The target is the bacteriophage lambda Replication protein O N-terminal domain-containing protein from a marine sediment metagenome.

Target sequence: MSKKKRKVNPWNPLPPYAQIEEKLVRSKGFSSLKAHTKWLYVEFRLRYKGNNPRKIILTKDEAKKFMNKATFKADCRILIKLGFIDLVKRGGFYNQPHIWGLSKRWEKYGTKGFIEVDIDKLFPEILKKK

Starting minibinder, 77 residues: MKRKIRIYRKIDPKTGKDIYIFRLIEEDDKGKEKDAASLEVKDGKIDLEILGPENGVSVDPDFLEAMIKFAKELINN

The predicted pose of the binder on its target:
Amino acid sequence: MSKKKRKVNPWNPLPPYAQIEEKLVRSKGFSSLKAHTKWLYVEFRLRYKGNNPRKIILTKDEAKKFMNKATFKADCRILIKLGFIDLVKRGGFYNQPHIWGLSKRWEKYGTKGFIEVDIDKLFPEILKKK
Amino acid sequence: MKRKIRIYRKIDPKTGKDIYIFRLIEEDDKGKEKDAASLEVKDGKIDLEILGPENGVSVDPDFLEAMIKFAKELINN
């Protein structure tokens, strides 16, 4: 948790924070995102505590505070596609939530080294709808 | 030399609405962090404070502009 170097700030104990490096902010992938998609990424980062980069929970019910369910699903897919997050463990069984991970795949987005994720393989139920 | 943004979220006790604080951080090669700027988003308004001169660090204008742009996108979200 960051605090001002020269001041004690007892009236404003700082809450958990999302940290985003300049390289990410300036990246082609992040710059291409719509505002609500960028802010969904911030919501994922706000749940990072230093020791849980691959154990992040953010459910669609929690996301209803700031976006509808369809937008949440679409934005999560965009974030996966561009390499900002990963689906580490699919939820749904016994009402277990999805487990998400922060990813650095975005660093290679737009290059031959980029590791793509097959969204249709991750979410096959969507493909079965007629 | 590394630059990063830290984004804090807190609740305005009067309105129950979110307040966001953006800190522009410069980290030297030894890992020492200095605040170069602080920006608050509250009630659709941005309040910016330049801290770099006080803290002995230059404010990079291009990255400051990027942070302000990011904060403005929050207002329009």

All structures and binding effects here are computed estimates that experiments would still have to confirm.

## Trial 1: Lys10 and Ile21

The binder bearing p.Lys10Tyr + p.Ile21Asn is predicted to stick about as well as the starting design, which remains the template (the best design so far, on which each trial builds). In the binder's first strand, Lys10 only grazes target Trp11, whereas tyrosine rests against both Trp11 and Pro15. Binder Asn21, in the second strand, also reaches that tryptophan. Elsewhere, binder Asn77 loses its hydrogen bond to the backbone of target His36, and the added contacts bring no net gain.

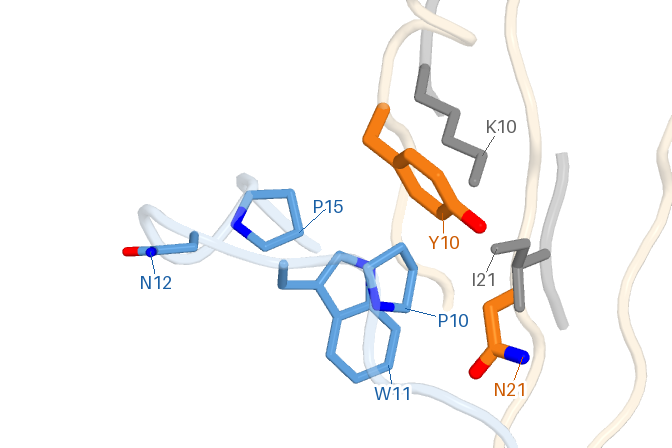
Binder p.Lys10Tyr + p.Ile21Asn near target Trp11 and Pro15, with old side chains gray, new ones orange and target residues blue. Throughout, dashed lines are the polar contacts of just the one model drawn; the text follows the consensus of the predictions, so the two can differ.

## Trial 2: Ile7 and Lys34

Predicted binding after p.Ile7Glu + p.Lys34Arg is far weaker. Binder Ile7 pairs its backbone with target Ala18 and sets its side chain against Val42, while binder Lys34, in the third strand, has no lasting contact. The variant cannot be placed reliably on the target, so its contacts are unknown. Putting a carboxylate in a hydrophobic spot is the likely problem.

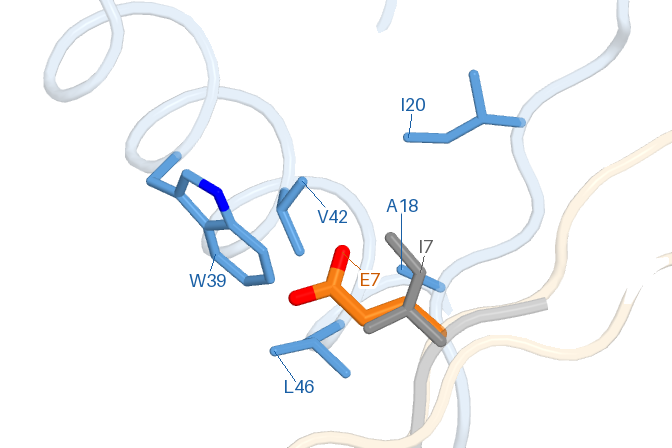
Binder p.Ile7Glu, overlaid on the template's pose, near target Ala18, Trp39 and Val42.

## Trial 3: Lys4 and Asp35

Let's talk about p.Lys4Phe + p.Asp35Ile. It hardly changes predicted binding, so the template stays. In the first strand, binder Lys4 lies across target Gln19 and Glu21, and phenylalanine keeps only Gln19. Binder position 35, in the third strand, engages the target with neither side chain.

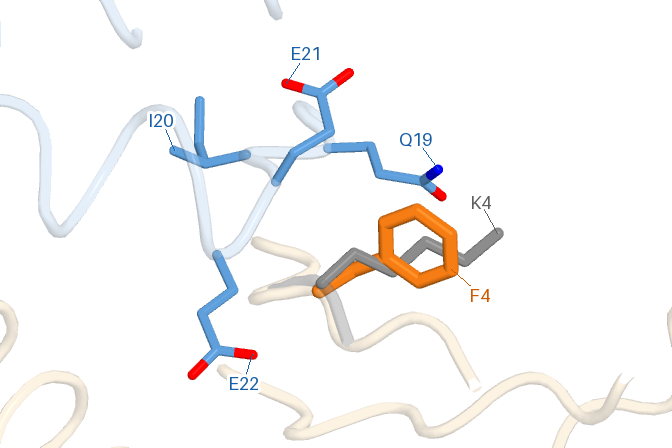
Binder p.Lys4Phe beside target Gln19 and Glu21.

## Trial 4: Ile5 and Leu74

With p.Ile5Thr + p.Leu74Ile installed, the design is expected to be an inferior binder. Binder Thr5 keeps the backbone hydrogen bond to target Ile20 and adds some packing there, while Ile74 in the binder's helix meets target Trp39 as leucine does. The losses lie elsewhere, including the salt bridge from binder Asp60 to target Arg26. The local contacts don't explain the drop.

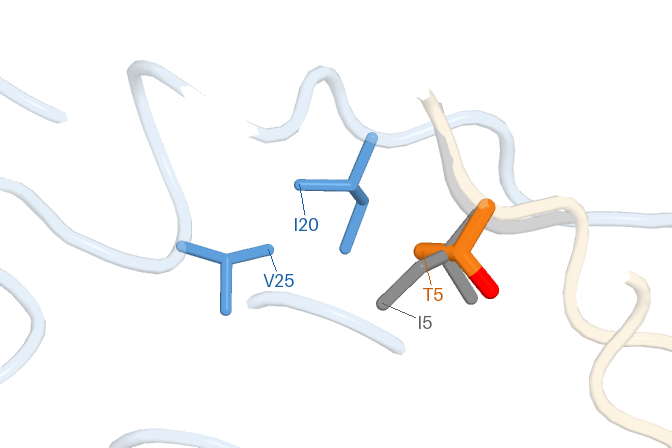
Binder p.Ile5Thr with target Ile20 and Val25.

## Trial 5: Tyr8 and Lys34

The binder bearing p.Tyr8Trp + p.Lys34Gln holds the target about as well as the template in the model, and is not kept. Binder Tyr8, in the first strand, touches target Leu14, Pro15 and Tyr17. Tryptophan retains Leu14 and Tyr17 but gives up Pro15, so a bigger ring seems to buy nothing. Binder position 34 still has no stable partner.

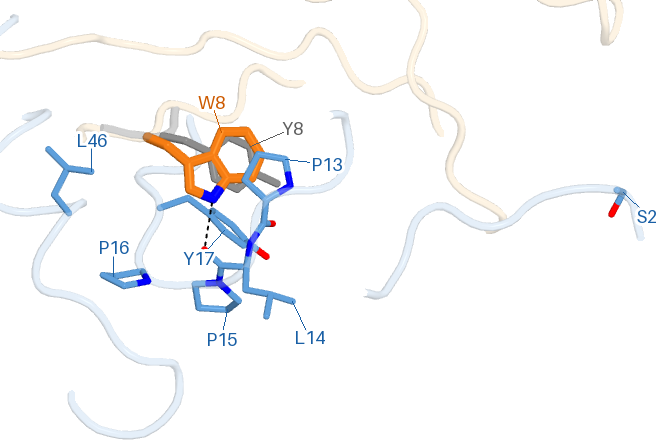
Binder p.Tyr8Trp near target Leu14, Pro15 and Tyr17.

## Trial 6: Tyr8 and Lys69

Computed binding after p.Tyr8Phe + p.Lys69Glu is stronger, and this becomes the template. Lys69 in the binder's helix has no consistent contact, but glutamate sits against target Ala35 and forms a salt bridge with Lys38. Binder Phe8 retains the contact with target Tyr17. Elsewhere, binder Tyr20 gains a hydrogen bond to target Glu43, and binder Asp62 a salt bridge to target Arg26.

Offering an acid to a target lysine is the most plausible source of the gain, although neither substitution is tested alone.

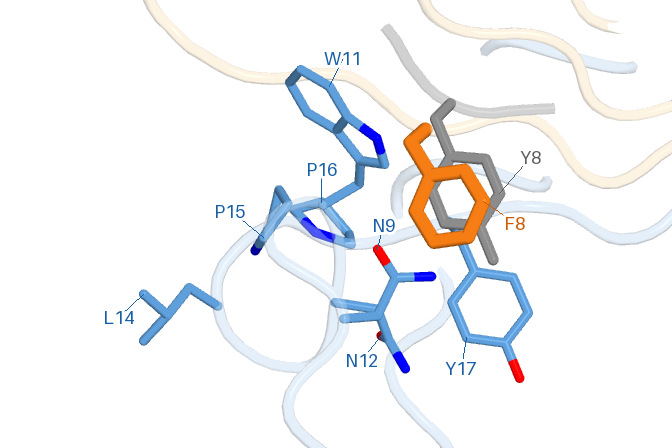
Binder p.Tyr8Phe alongside target Leu14, Pro15 and Tyr17.

## Trial 7: Ile5 and Arg6

Consider p.Ile5Ala + p.Arg6Glu. It badly hurts predicted binding. Binder Ala5 retains the backbone bond to target Ile20. Binder Glu6 still leans on target Tyr17 but lacks arginine's hydrogen bond to Gln19. Alanine is small and a poorer strand former than isoleucine, so it may loosen the strand pairing, though the charge reversal next door could also contribute.

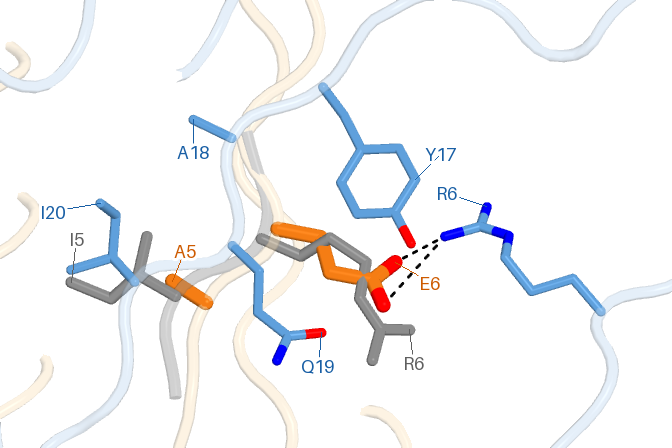
Binder p.Ile5Ala + p.Arg6Glu opposite target Tyr17, Gln19 and Ile20.

## Trial 8: Ile7 and Asp62

With p.Ile7Leu + p.Asp62Glu installed, the prediction is a far inferior binder. In this template, binder Ile7 touches target Trp39 and Val42. Leucine preserves the backbone bond to target Ala18 but trades Val42 for Leu46. In the binder's helix, Glu62 maintains the salt bridge to target Arg26. That points toward position 7, where even moving a side-chain branch may spoil the fit.

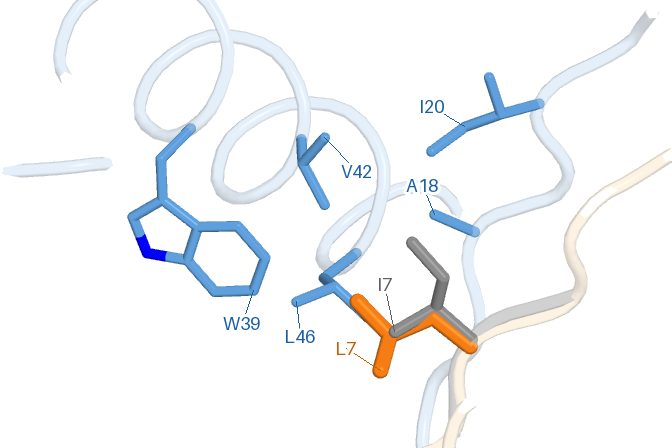
Binder p.Ile7Leu among target Trp39, Val42 and Leu46.

## Trial 9: Ile7 and Lys10

The binder bearing p.Ile7Met + p.Lys10Trp is modelled to stick far worse than the template. Binder Met7 keeps its backbone bond and target Val42, leaves Trp39, and spreads over Ala18, Gln19 and Ile20. Binder position 10 shifts from target Trp11 to Val8 and Pro15. Flexible methionine may touch more while fitting less snugly than compact isoleucine, but the tryptophan could share the blame.

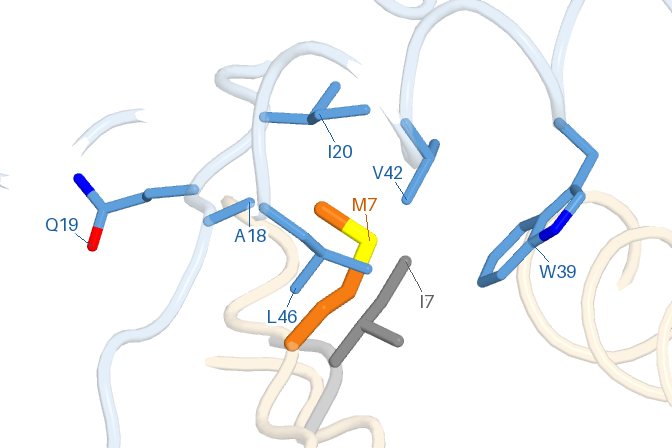
Binder p.Ile7Met with target Ala18, Gln19, Ile20 and Val42.

## Trial 10: Asp18 and Phe22

Predicted binding after p.Asp18Gln + p.Phe22Leu is about the same, leaving the template in place. Both positions are in the binder's second strand, where Asp18 brushes target Lys65 and the Phe22 ring meets target Trp39. Neither replacement holds a contact, which suggests that these interactions are dispensable.

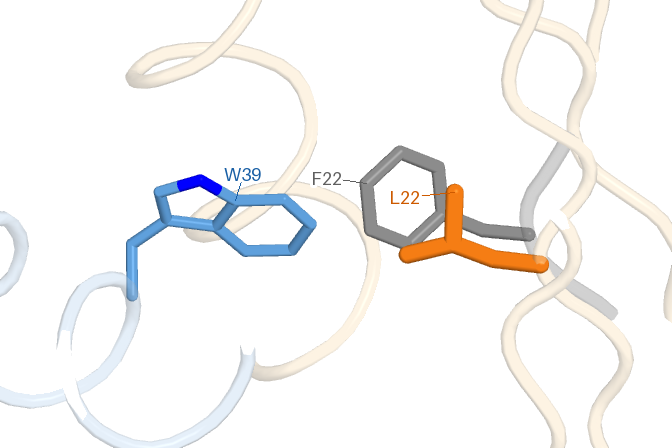
Binder p.Phe22Leu near target Trp39.

## Trial 11: Ile5 and Arg6

Now take p.Ile5Leu + p.Arg6Leu. It leaves computed binding essentially unchanged and is not carried forward. Binder Leu5 keeps the backbone bond to target Ile20. Binder Leu6 lies against target Tyr17 and Gln19 without arginine's hydrogen bond. That bond therefore looks optional, and its loss alone is unlikely to explain trial 7.

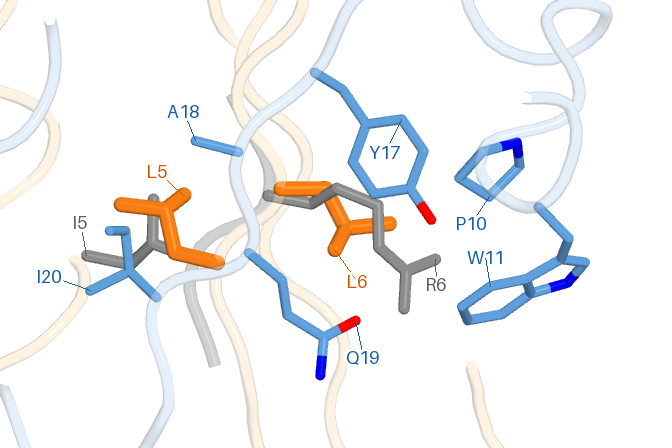
Binder p.Ile5Leu + p.Arg6Leu opposite target Tyr17, Gln19 and Ile20.

## Trial 12: Tyr20 and Glu73

With p.Tyr20Met + p.Glu73Arg in place, the design is predicted to be a poorer binder. Met20, in the binder's second strand, still meets target Trp39 but has no hydroxyl to offer Glu43. In the binder's helix, Arg73 keeps target His36 and Trp39, loses Ala35, and bonds to the Phe66 backbone. Trial 10 tolerates losing the Glu43 bond, so the missing ring or a positive charge near target Lys38 seems a likelier cause.

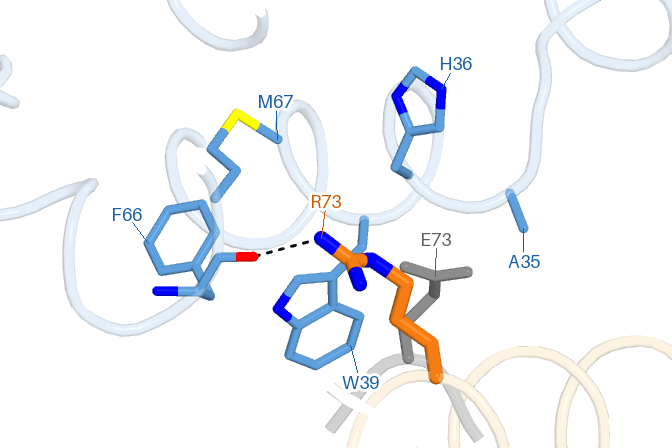
Binder p.Glu73Arg near target Ala35, His36, Trp39 and Phe66.

## Trial 13: Lys4 and Leu74

The binder bearing p.Lys4Phe + p.Leu74Ile is predicted to stick better than the template, and replaces it. Binder position 4 still covers target Gln19 and Glu21, and binder position 74 still meets target Trp39, so the contacts offer no clear explanation. Each substitution appears earlier without a gain, in trials 3 and 4, suggesting that the accompanying change or the template matters.

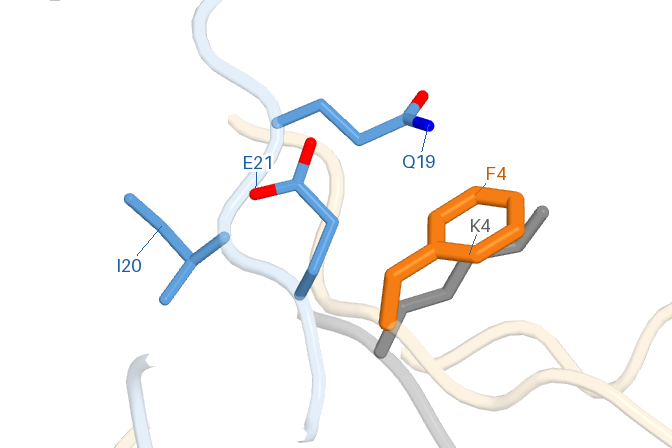
Binder p.Lys4Phe with target Gln19, Ile20 and Glu21.

## Trial 14: Phe4 and Ile5

Modelled binding after p.Phe4Lys + p.Ile5Val is weaker. The binder's restored Lys4 touches target Gln19 and Glu21 just as phenylalanine does, and binder Val5 keeps the backbone bond to target Ile20. The reversion may undo the previous gain, or valine may be too small. These unchanged contacts cannot tell the two apart.

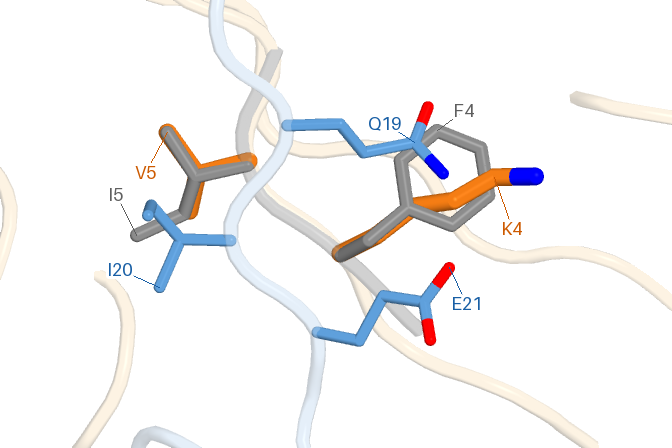
Binder p.Phe4Lys + p.Ile5Val opposite target Gln19, Ile20 and Glu21.

## Trial 15: Ala66 and Phe70

Let's look at p.Ala66Leu + p.Phe70Leu. It helps predicted binding and becomes the template. These positions are a turn apart on the binder's helix. Ala66 makes no persistent contact, whereas leucine reaches target Val25 and Phe30. The smaller binder Leu70 gives up target Phe30 and Val42 but keeps Lys38 and Trp39. Redistributing hydrophobic bulk may suit this surface better, though the credit belongs to the pair.

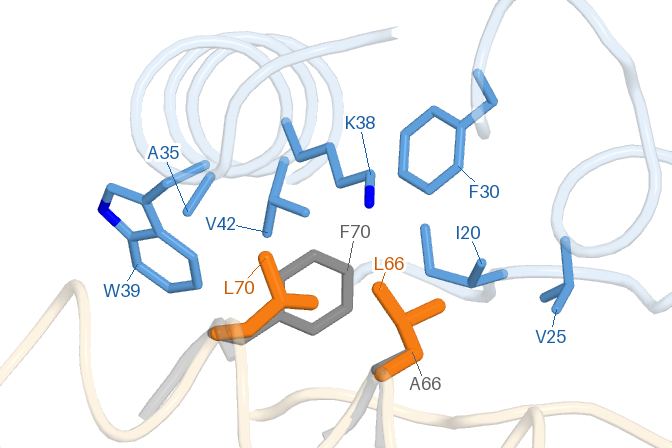
Binder p.Ala66Leu + p.Phe70Leu facing target Val25, Phe30, Lys38 and Trp39.

## Trial 16: Arg6 and Phe8

With p.Arg6Asn + p.Phe8Leu installed, the design is expected to be a roughly equivalent binder, so the template stands. Binder Asn6 reproduces arginine's contact with target Tyr17 and its hydrogen bond to Gln19. Binder Leu8 keeps target Tyr17 but drops Pro15. Apparently neither the positive charge nor the aromatic ring is essential.

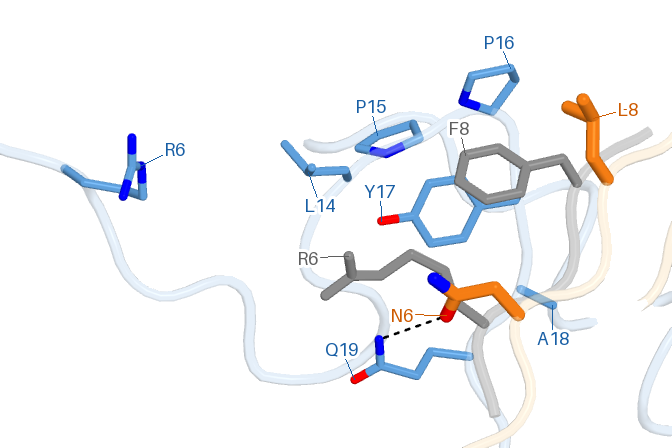
Binder p.Arg6Asn + p.Phe8Leu near target Pro15, Tyr17 and Gln19.

## What the predictions favor

The best design overall is the template from trial 15, predicted to bind far better than the start, with a confidently modelled interface. It carries p.Lys4Phe + p.Tyr8Phe + p.Ala66Leu + p.Lys69Glu + p.Phe70Leu + p.Leu74Ile.

Final sequence: MKRFIRIFRKIDPKTGKDIYIFRLIEEDDKGKEKDAASLEVKDGKIDLEILGPENGVSVDPDFLELMIELAKEIINN

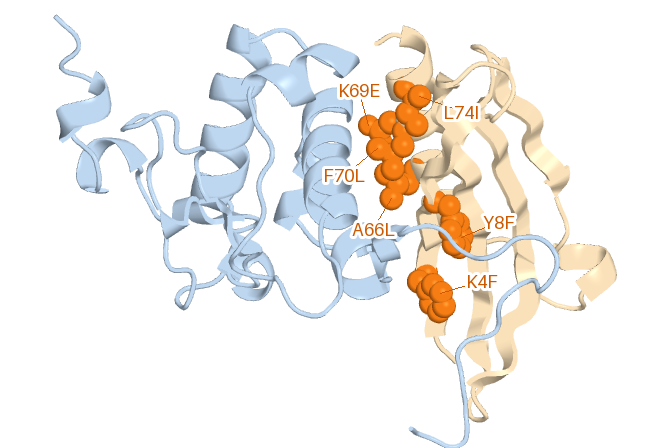
The final complex, with the target pale blue, the binder pale orange and side chains that differ from the start as orange spheres.

The predictions favor a binder strand whose backbone at positions 3, 5 and 7 pairs with target Glu22, Ile20 and Ala18. Side-chain preferences are inferences, since every trial changes two residues. Binder position 7 appears to want isoleucine, and position 5 a hydrophobe as large as isoleucine or leucine. Phenylalanine suits position 4, while positions 6 and 8 accept varied side chains that stay against target Tyr17. In the neighboring strand, binder Tyr20 is worth keeping beside target Trp39.

On the binder's helix, they favor aliphatic side chains: Leu66 against target Val25 and Phe30, and binder Leu70 and Ile74 against target Trp39. Acids complete this face, with binder Asp62 and the nearby loop's Asp60 pairing with target Arg26, and binder Glu69 with target Lys38.

They argue against replacing binder Ile7, even conservatively, against shrinking position 5, and against combining methionine at 20 with arginine at 73. Extra contacts around target Trp11 and Pro15 show no predicted benefit.